# Nanobody mutations against the ribosomal silencing factor RsfS

Target, bacterial RsfS: MNNLDIAKAIGKAAQDKKASRLVIQDLRNRSDICDYQVVCSASSDRQTQAICSSIEEYLKKNLQVRPIAIEGKQTGHWILIDYGSVIVHVFLEEIRDYYALEDLWSDADLVHLED

Starting nanobody: QVQLVESGGGLVQAGGSLRLSCAVSGRLFIFLIVGWFRQAPGKEREFVAGINMRLDDTYVADSAKGRFTISRDNAKNSVYLQMDSLKPEDTALYYCAAQSPTPLPISPRPEDYAYWGQGTQVTVSS

Predicted complex (target, then binder):
């Protein structure tokens, strides 16, 4: 299973729960943290939590992949899901705008989901 | 997971200086808020200073303002507490702690920190 396939599966699972502004950044050769970063957002903490659960369940069931760690799920304001070479951020909209994580690598190529 | 290891504590005369170090394990340190707390015998843990690793914000408790400075070195995955003009009342066990990804501001509450080091003793003699 390559890391691009994992990132795309995360993106699709997030879209199933209507995540907004989904972005997948290709960070290979730009960061030591991960190969891909997935950033998305929602309007409520219940929706961010639902997105996180959708991602976990989809990857477990269909790819037999589990996260190394999940941080922030209890509050739902900023959920970080660590899949090793793929890092996922699920934000409340206003928290995302304040942190602007994708701006750390604003020159990164974007991965497009097919729709 | 995040692990934190403090170092740099010791015995120092009043008016002296120490620099505490916190080594933060894990490649995701840039997403953390790291704080220093202290606990004197018979007292509750007290917030000293904190730093947001992404935004480079800092917050220093009133008891430490002007005397203590928090900083970071991302190349070494480390956070530092520079303590100057030390007083006997600064004697305590100093803990480094990490807050999960959370909205700002940096929290002074120990219950908001998920990961804790074992502590390093600072003793200030008169």
């Amino acid at each position: 299973m390559n890391n691009l396939d994992i990132a795309k599966a995360i993106g699709k699972a997030a879209q199933d729960k209507k995540a907004s502004r989904l972005v997948i950044q290709d960070l290979r050769n730009r960061s030591d943290i991960c190969d891909y970063q997935v950033v998305c957002s929602a309007s409520s903490d219940r929706q961010t939590q639902a997105i996180c659960s959708s991602i976990e369940e989809y990857l477990k069931k269909n790819l037999q992949v589990r996260p190394i760690a999940i941080e922030g799920k209890q509050t739902g304001h900023w959920i970080l899901i660590d899949y090793g070479s793929v890092i996922v951020h699920v934000f409340l909209e206003e928290i995302r705008d304040y942190y602007a994580l994708e701006d750390l690598w604003s020159d990164a190529d974007l991965v497009h989901l097919e729709d | 997971q995040v692990q934190l290891v403090e170092s740099g504590g010791g015995l120092v005369q009043a008016g002296g200086s120490l620099r505490l170090s916190c080594a933060v394990s894990g490649r995701l340190f840039i997403f953390l808020i790291v704080g220093w707390f202290r606990q004197a015998p018979g007292k509750e843990r007290e917030f000293v200073a904190g730093i947001n690793m992404r935004l480079d914000d800092t917050y220093v408790a009133d008891s430490a303002k002007g005397r203590f400075t928090i900083s970071r070195d991302n190349a070494k995955n480390s956070v530092y507490l520079q303590m100057d003009s030390l007083k006997p009342e600064d004697t305590a066990l100093y803990y480094c702690a990490a807050q999960s990804p959370t909205p700002l501001p940096i929290s002074p509450r120990p219950e908001d920190y998920a990961y804790w080091g074992q502590g390093t003793q600072v003793t200030v003699s008169s």

The site spanned target strand residues including E71, W78, L80, D82 and H89, helical residues including I95, Y98, Y99, L101 and L104, and loop residues such as I33, G84 and A100. Numbering is sequential along each chain rather than by an antibody scheme. All structures and binding outcomes here were computed, and none was measured.

Each step mutated the parent sequence, meaning the best nanobody up to that point, and was compared with it.

## Position 28 to Y, position 30 to T

L to Y at position 28 with I to T at position 30, both in CDR1, was predicted to impair binding severely. L28 had packed against target D82, while I30 only grazed target I33. The mutant could not be placed reliably, so the effects of a bulkier ring and a more polar neighbor remained unresolved.

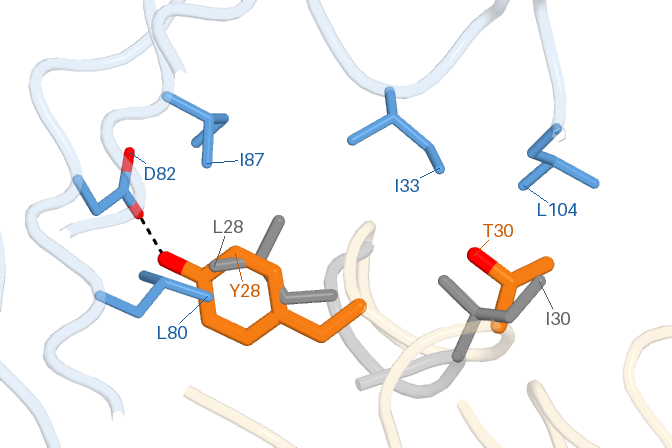
Mutations at 28 (L to Y) and 30 (I to T) near target I33, L80, D82, I87 and L104, with old side chains gray, new ones orange and target residues blue. Dashes in these pictures mark polar contacts in a single prediction; the discussion ignores those that don't recur across predictions.

## Position 104 to Y, position 115 to L

Computed binding went down with L to Y at position 104 and Y to L at position 115, both in CDR3. Either side chain at 104 merely brushed target Y99. Y115 had hydrogen-bonded to target E71, and leucine, lacking a hydroxyl, made no lasting contact. That loss was a plausible cause, though it was not isolated.

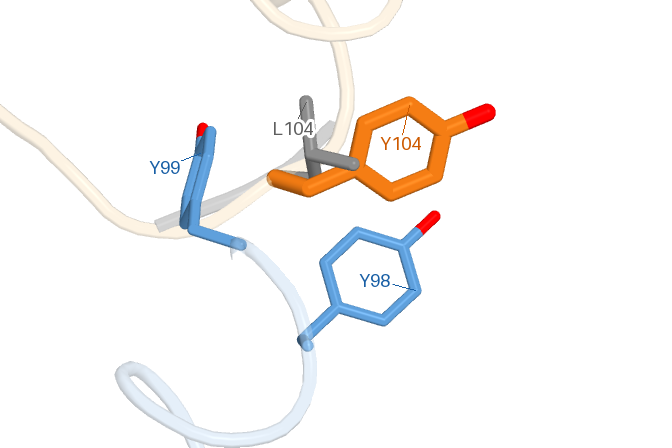
L to Y at position 104, beside target Y98 and Y99.

## Position 55 to Q, position 100 to N

L to Q at position 55 in CDR2, together with S to N at position 100 in CDR3, was disfavored by the calculation. L55 had rested against target Y98 and Y99, whereas S100 hardly reached target E71. A polar amide may have suited those rings less than leucine, but no dependable structure emerged to show it.

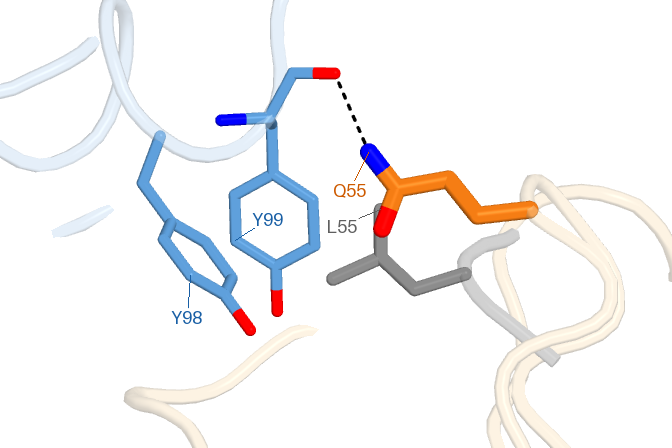
L to Q at position 55, beside target Y98 and Y99.

## Position 28 to M, position 52 to F

L to M at position 28 plus N to F at position 52 was predicted to diminish binding. In CDR2, N52 had packed against target Y99 and formed a hydrogen bond that phenylalanine's side chain cannot make. The mutant's placement was uncertain, leaving unknown whether methionine kept the contact with target D82.

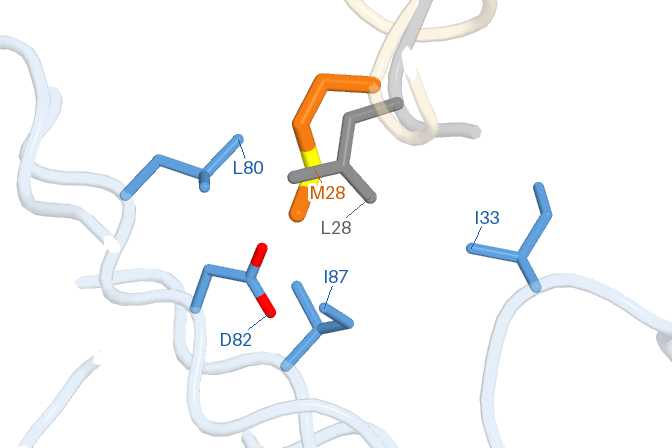
L to M at position 28, near target I33, L80, D82 and I87.

## Position 31 to W, position 54 to V

F to W at position 31 and R to V at position 54 were together predicted to be harmless. F31 in CDR1 had packed against target W78, L80, H89 and L101, and the larger tryptophan added target I33 and I87. In CDR2, valine still touched target Y99 and L101 but lost arginine's contact with target L104 and its hydrogen bonds to the Y99 and A100 backbone. Gains and losses may have canceled, and the parent sequence stood.

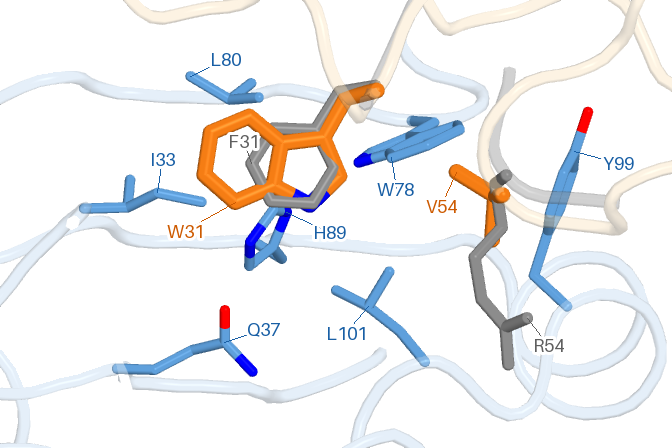
Mutations at 31 (F to W) and 54 (R to V), among target I33, Q37, W78, L80, H89, Y99 and L101.

## Position 32 to Y

Computed binding stayed about level with L to Y at position 32 in CDR1. Leucine had no stable contact, while tyrosine hydrogen-bonded to target E71. The bond from binder N52 to target Y99 disappeared, possibly offsetting that gain, and the mutation was not kept at this step.

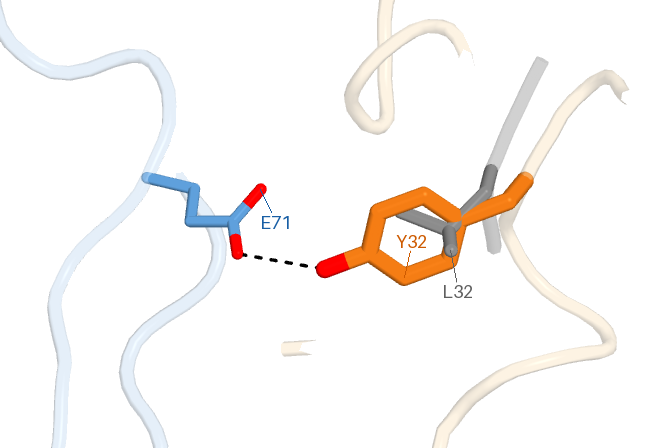
L to Y at position 32, beside target E71.

## Position 32 to Y, position 103 to S

L to Y at position 32 combined with P to S at position 103 was predicted to improve binding. Y32 again bonded to target E71. In CDR3, serine gave up proline's packing against target H77 and I95, but binder T102 gained contact with target G72, and binder L104 with target W78. Binder N52 and R54 lost their hydrogen bonds to target Y99.

Since Y32 alone had been neutral, the serine appeared to make the difference, at least alongside Y32. Removing a rigid proline may have let its neighbors settle against the target. Both mutations entered the parent sequence.

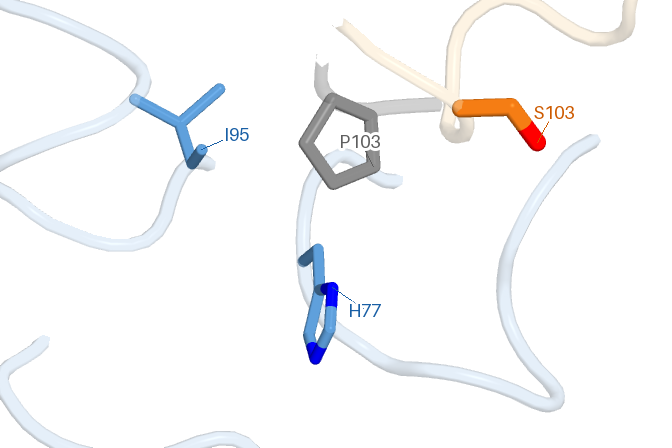
P to S at position 103, near target H77 and I95.

## Position 105 to F

The calculation favored P to F at position 105 in CDR3, and it was carried forward. Neither residue made a persistent target contact, so the effect was presumably indirect, perhaps through loop shape. Binder T102 gained packing against target L80 while leaving G72, binder L104 reached target I95, and binder R27 gained packing against target G84. Binder Y32 lost its bond to target E71, and binder P101 lost contact with target W78.

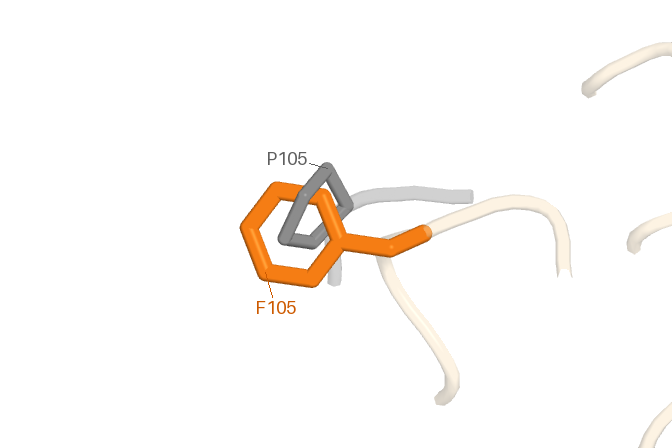
P to F at position 105, with no target residue near enough to draw.

## Position 27 to S, position 54 to F

R to S at position 27 with R to F at position 54 was predicted to be harmful. R27 in CDR1 had formed a salt bridge with target D82, and both packed against and hydrogen-bonded to the backbone of target I33 and G84. Short, uncharged serine only skimmed I33. F54 packed against target Y99, L101 and L104 but lost the bond to the A100 backbone, while binder N52 regained its bond to Y99. R27 seemed the greater loss, though either mutation could have contributed.

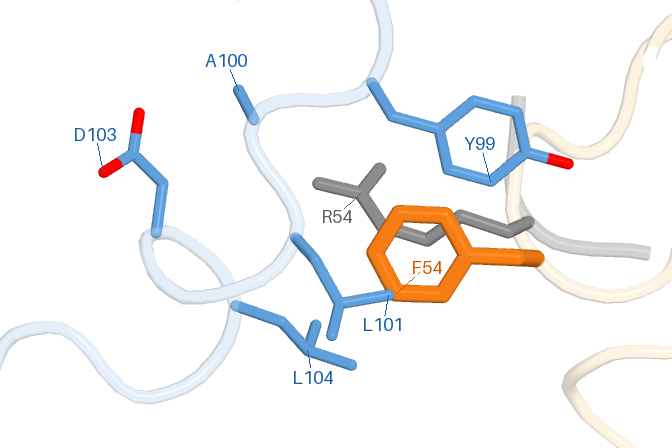
R to F at position 54, among target Y99, A100, L101, D103 and L104.

## Position 31 to H, position 100 to Y

F to H at position 31 and S to Y at position 100 were jointly predicted to diminish binding. Histidine kept phenylalanine's partners, target W78, L80, H89 and L101, and tyrosine grazed target E71 as serine had. Binder L104 shifted from target W78 toward Y98, and binder R54 regained its bond to the target Y99 backbone. The contacts offered no clear explanation, although a more polar ring may have suited this largely hydrophobic patch less well.

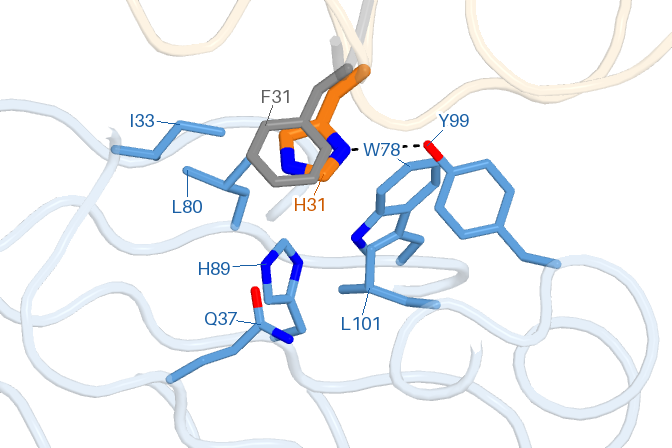
F to H at position 31, among target I33, Q37, W78, L80, H89, Y99 and L101.

## Position 115 to R

Y to R at position 115 left computed binding essentially unchanged and was not adopted. By now Y115 only brushed target E71, so there was apparently little to lose. Arginine formed no lasting contact, despite being opposite in charge to that glutamate.

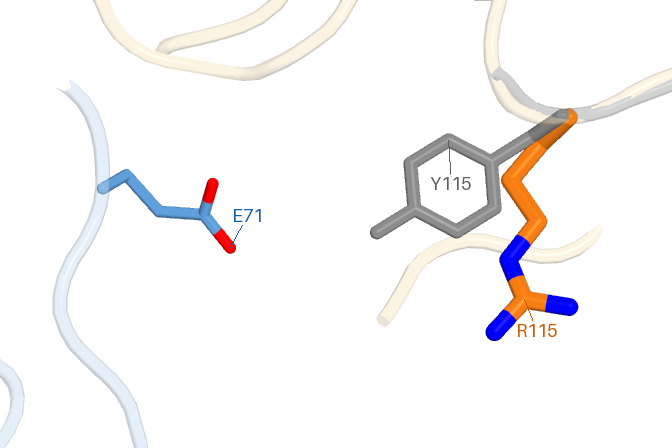
Y to R at position 115, near target E71.

## Position 31 to R

Computed binding fell sharply with F to R at position 31. Phenylalanine had nestled against target W78, L80, H89 and L101, and the mutant yielded no trustworthy placement. Burying a charge among these mostly nonpolar side chains was probably costly, consistent with the earlier tolerance of the tryptophan-containing pair.

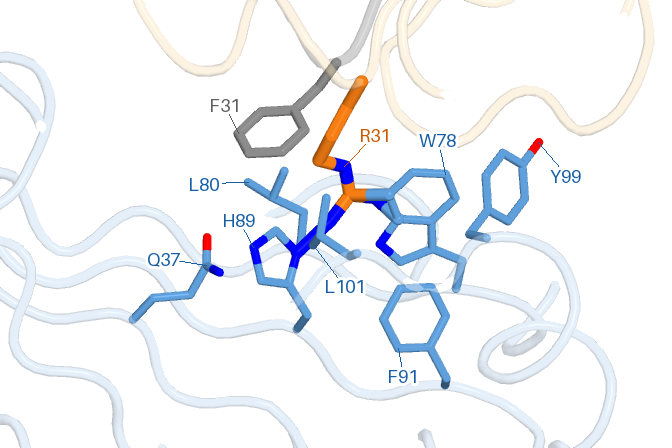
F to R at position 31, among target Q37, W78, L80, H89, F91, Y99 and L101.

## Position 27 to S, position 104 to I

R to S at position 27 with L to I at position 104 was strongly disfavored by the calculation. Serine again forfeited the salt bridge to target D82 and the backbone bonds to target I33 and G84. Isoleucine retained leucine's packing against target W78, I95 and Y99 and added Y98. Suspicion therefore fell on losing R27, although the contacts did not explain why this pair fared so poorly.

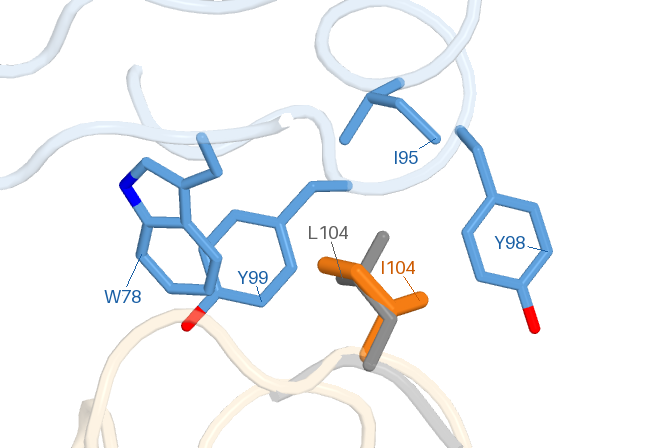
L to I at position 104, among target W78, I95, Y98 and Y99.

## Position 101 to V

P to V at position 101 was predicted to impair binding. Proline had packed against target E71, whereas valine only grazed target W78, and binder R27 lost its packing against target G84. This proline may have supplied both a contact and a useful constraint on CDR3.

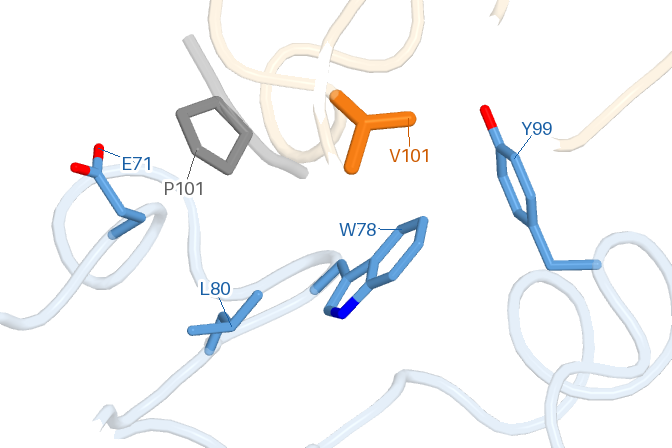
P to V at position 101, near target E71, W78, L80 and Y99.

## Position 30 to L, position 55 to F

Computed binding declined with I to L at position 30 and L to F at position 55. Position 30 kept target I33 but exchanged target L104 for W105. F55 retained target Y99 and lost Y98, and binder D57 also lost its hydrogen bond to Y98. Both mutations stayed hydrophobic, suggesting that shape mattered at one or both positions.

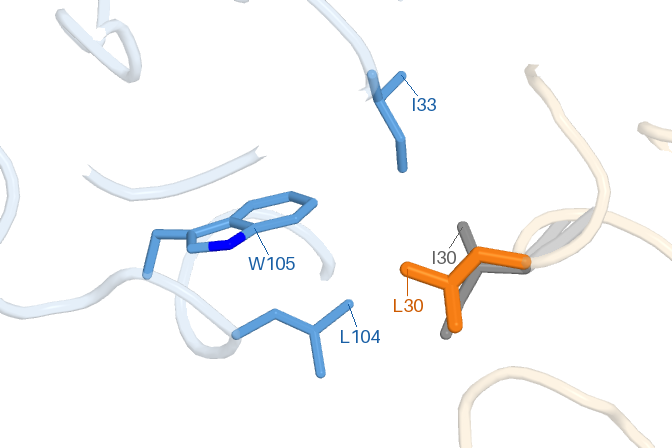
I to L at position 30, near target I33, L104 and W105.

## Position 57 to T

D to T at position 57 in CDR2 was predicted to be harmless, and the parent sequence was retained. Threonine lost aspartate's hydrogen bond to target Y98, while binder T102 gained packing against target G72. The bond thus appeared dispensable, or was compensated for.

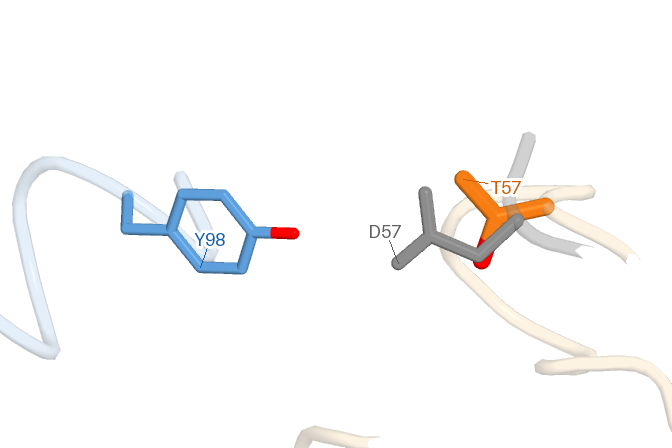
D to T at position 57, near target Y98.

## The resulting nanobody

The best design carried L to Y at position 32, P to S at position 103 and P to F at position 105. Its predicted binding was far better than the starting nanobody's, with moderate confidence in the modelled interface.

Final nanobody: QVQLVESGGGLVQAGGSLRLSCAVSGRLFIFYIVGWFRQAPGKEREFVAGINMRLDDTYVADSAKGRFTISRDNAKNSVYLQMDSLKPEDTALYYCAAQSPTSLFISPRPEDYAYWGQGTQVTVSS

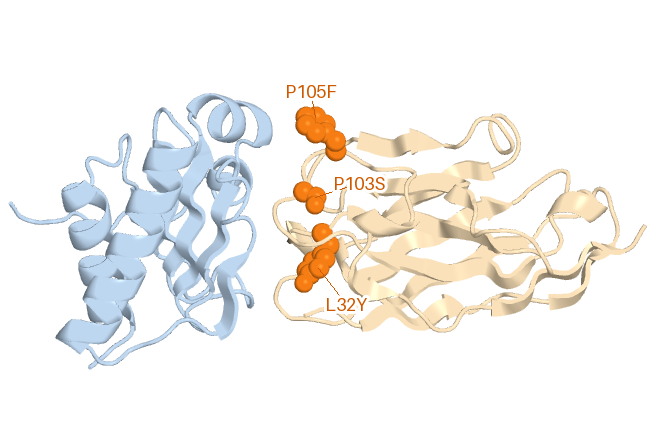
The final complex, with the target pale blue, the nanobody pale orange and side chains differing from the start as orange spheres.

## What the predictions favored against RsfS

The predictions favored a nonpolar aromatic residue at binder position 31 against target W78, L80, H89 and L101, with charge the clearest thing to avoid there. They also supported arginine at 27, reaching target D82 and the nearby backbone, although it was only replaced in paired mutations.

In CDR3, they favored keeping P101 against target E71 while replacing the prolines at 103 and 105. The replacements appeared to act indirectly, with binder T102 ending up against target E71, W78 and L80, hydrogen-bonded to the W78 backbone, and binder L104 against target W78, I95 and Y99.

Aliphatic L28, I30 and L55 completed the interface with R54, which bonded to the target A100 backbone. Every pair altering 28, 30 or 55 was disfavored, without isolating any of them. Positions 57 and 115 tolerated the single mutations tried, and an added hydrogen bond to target E71 did not by itself raise predicted binding.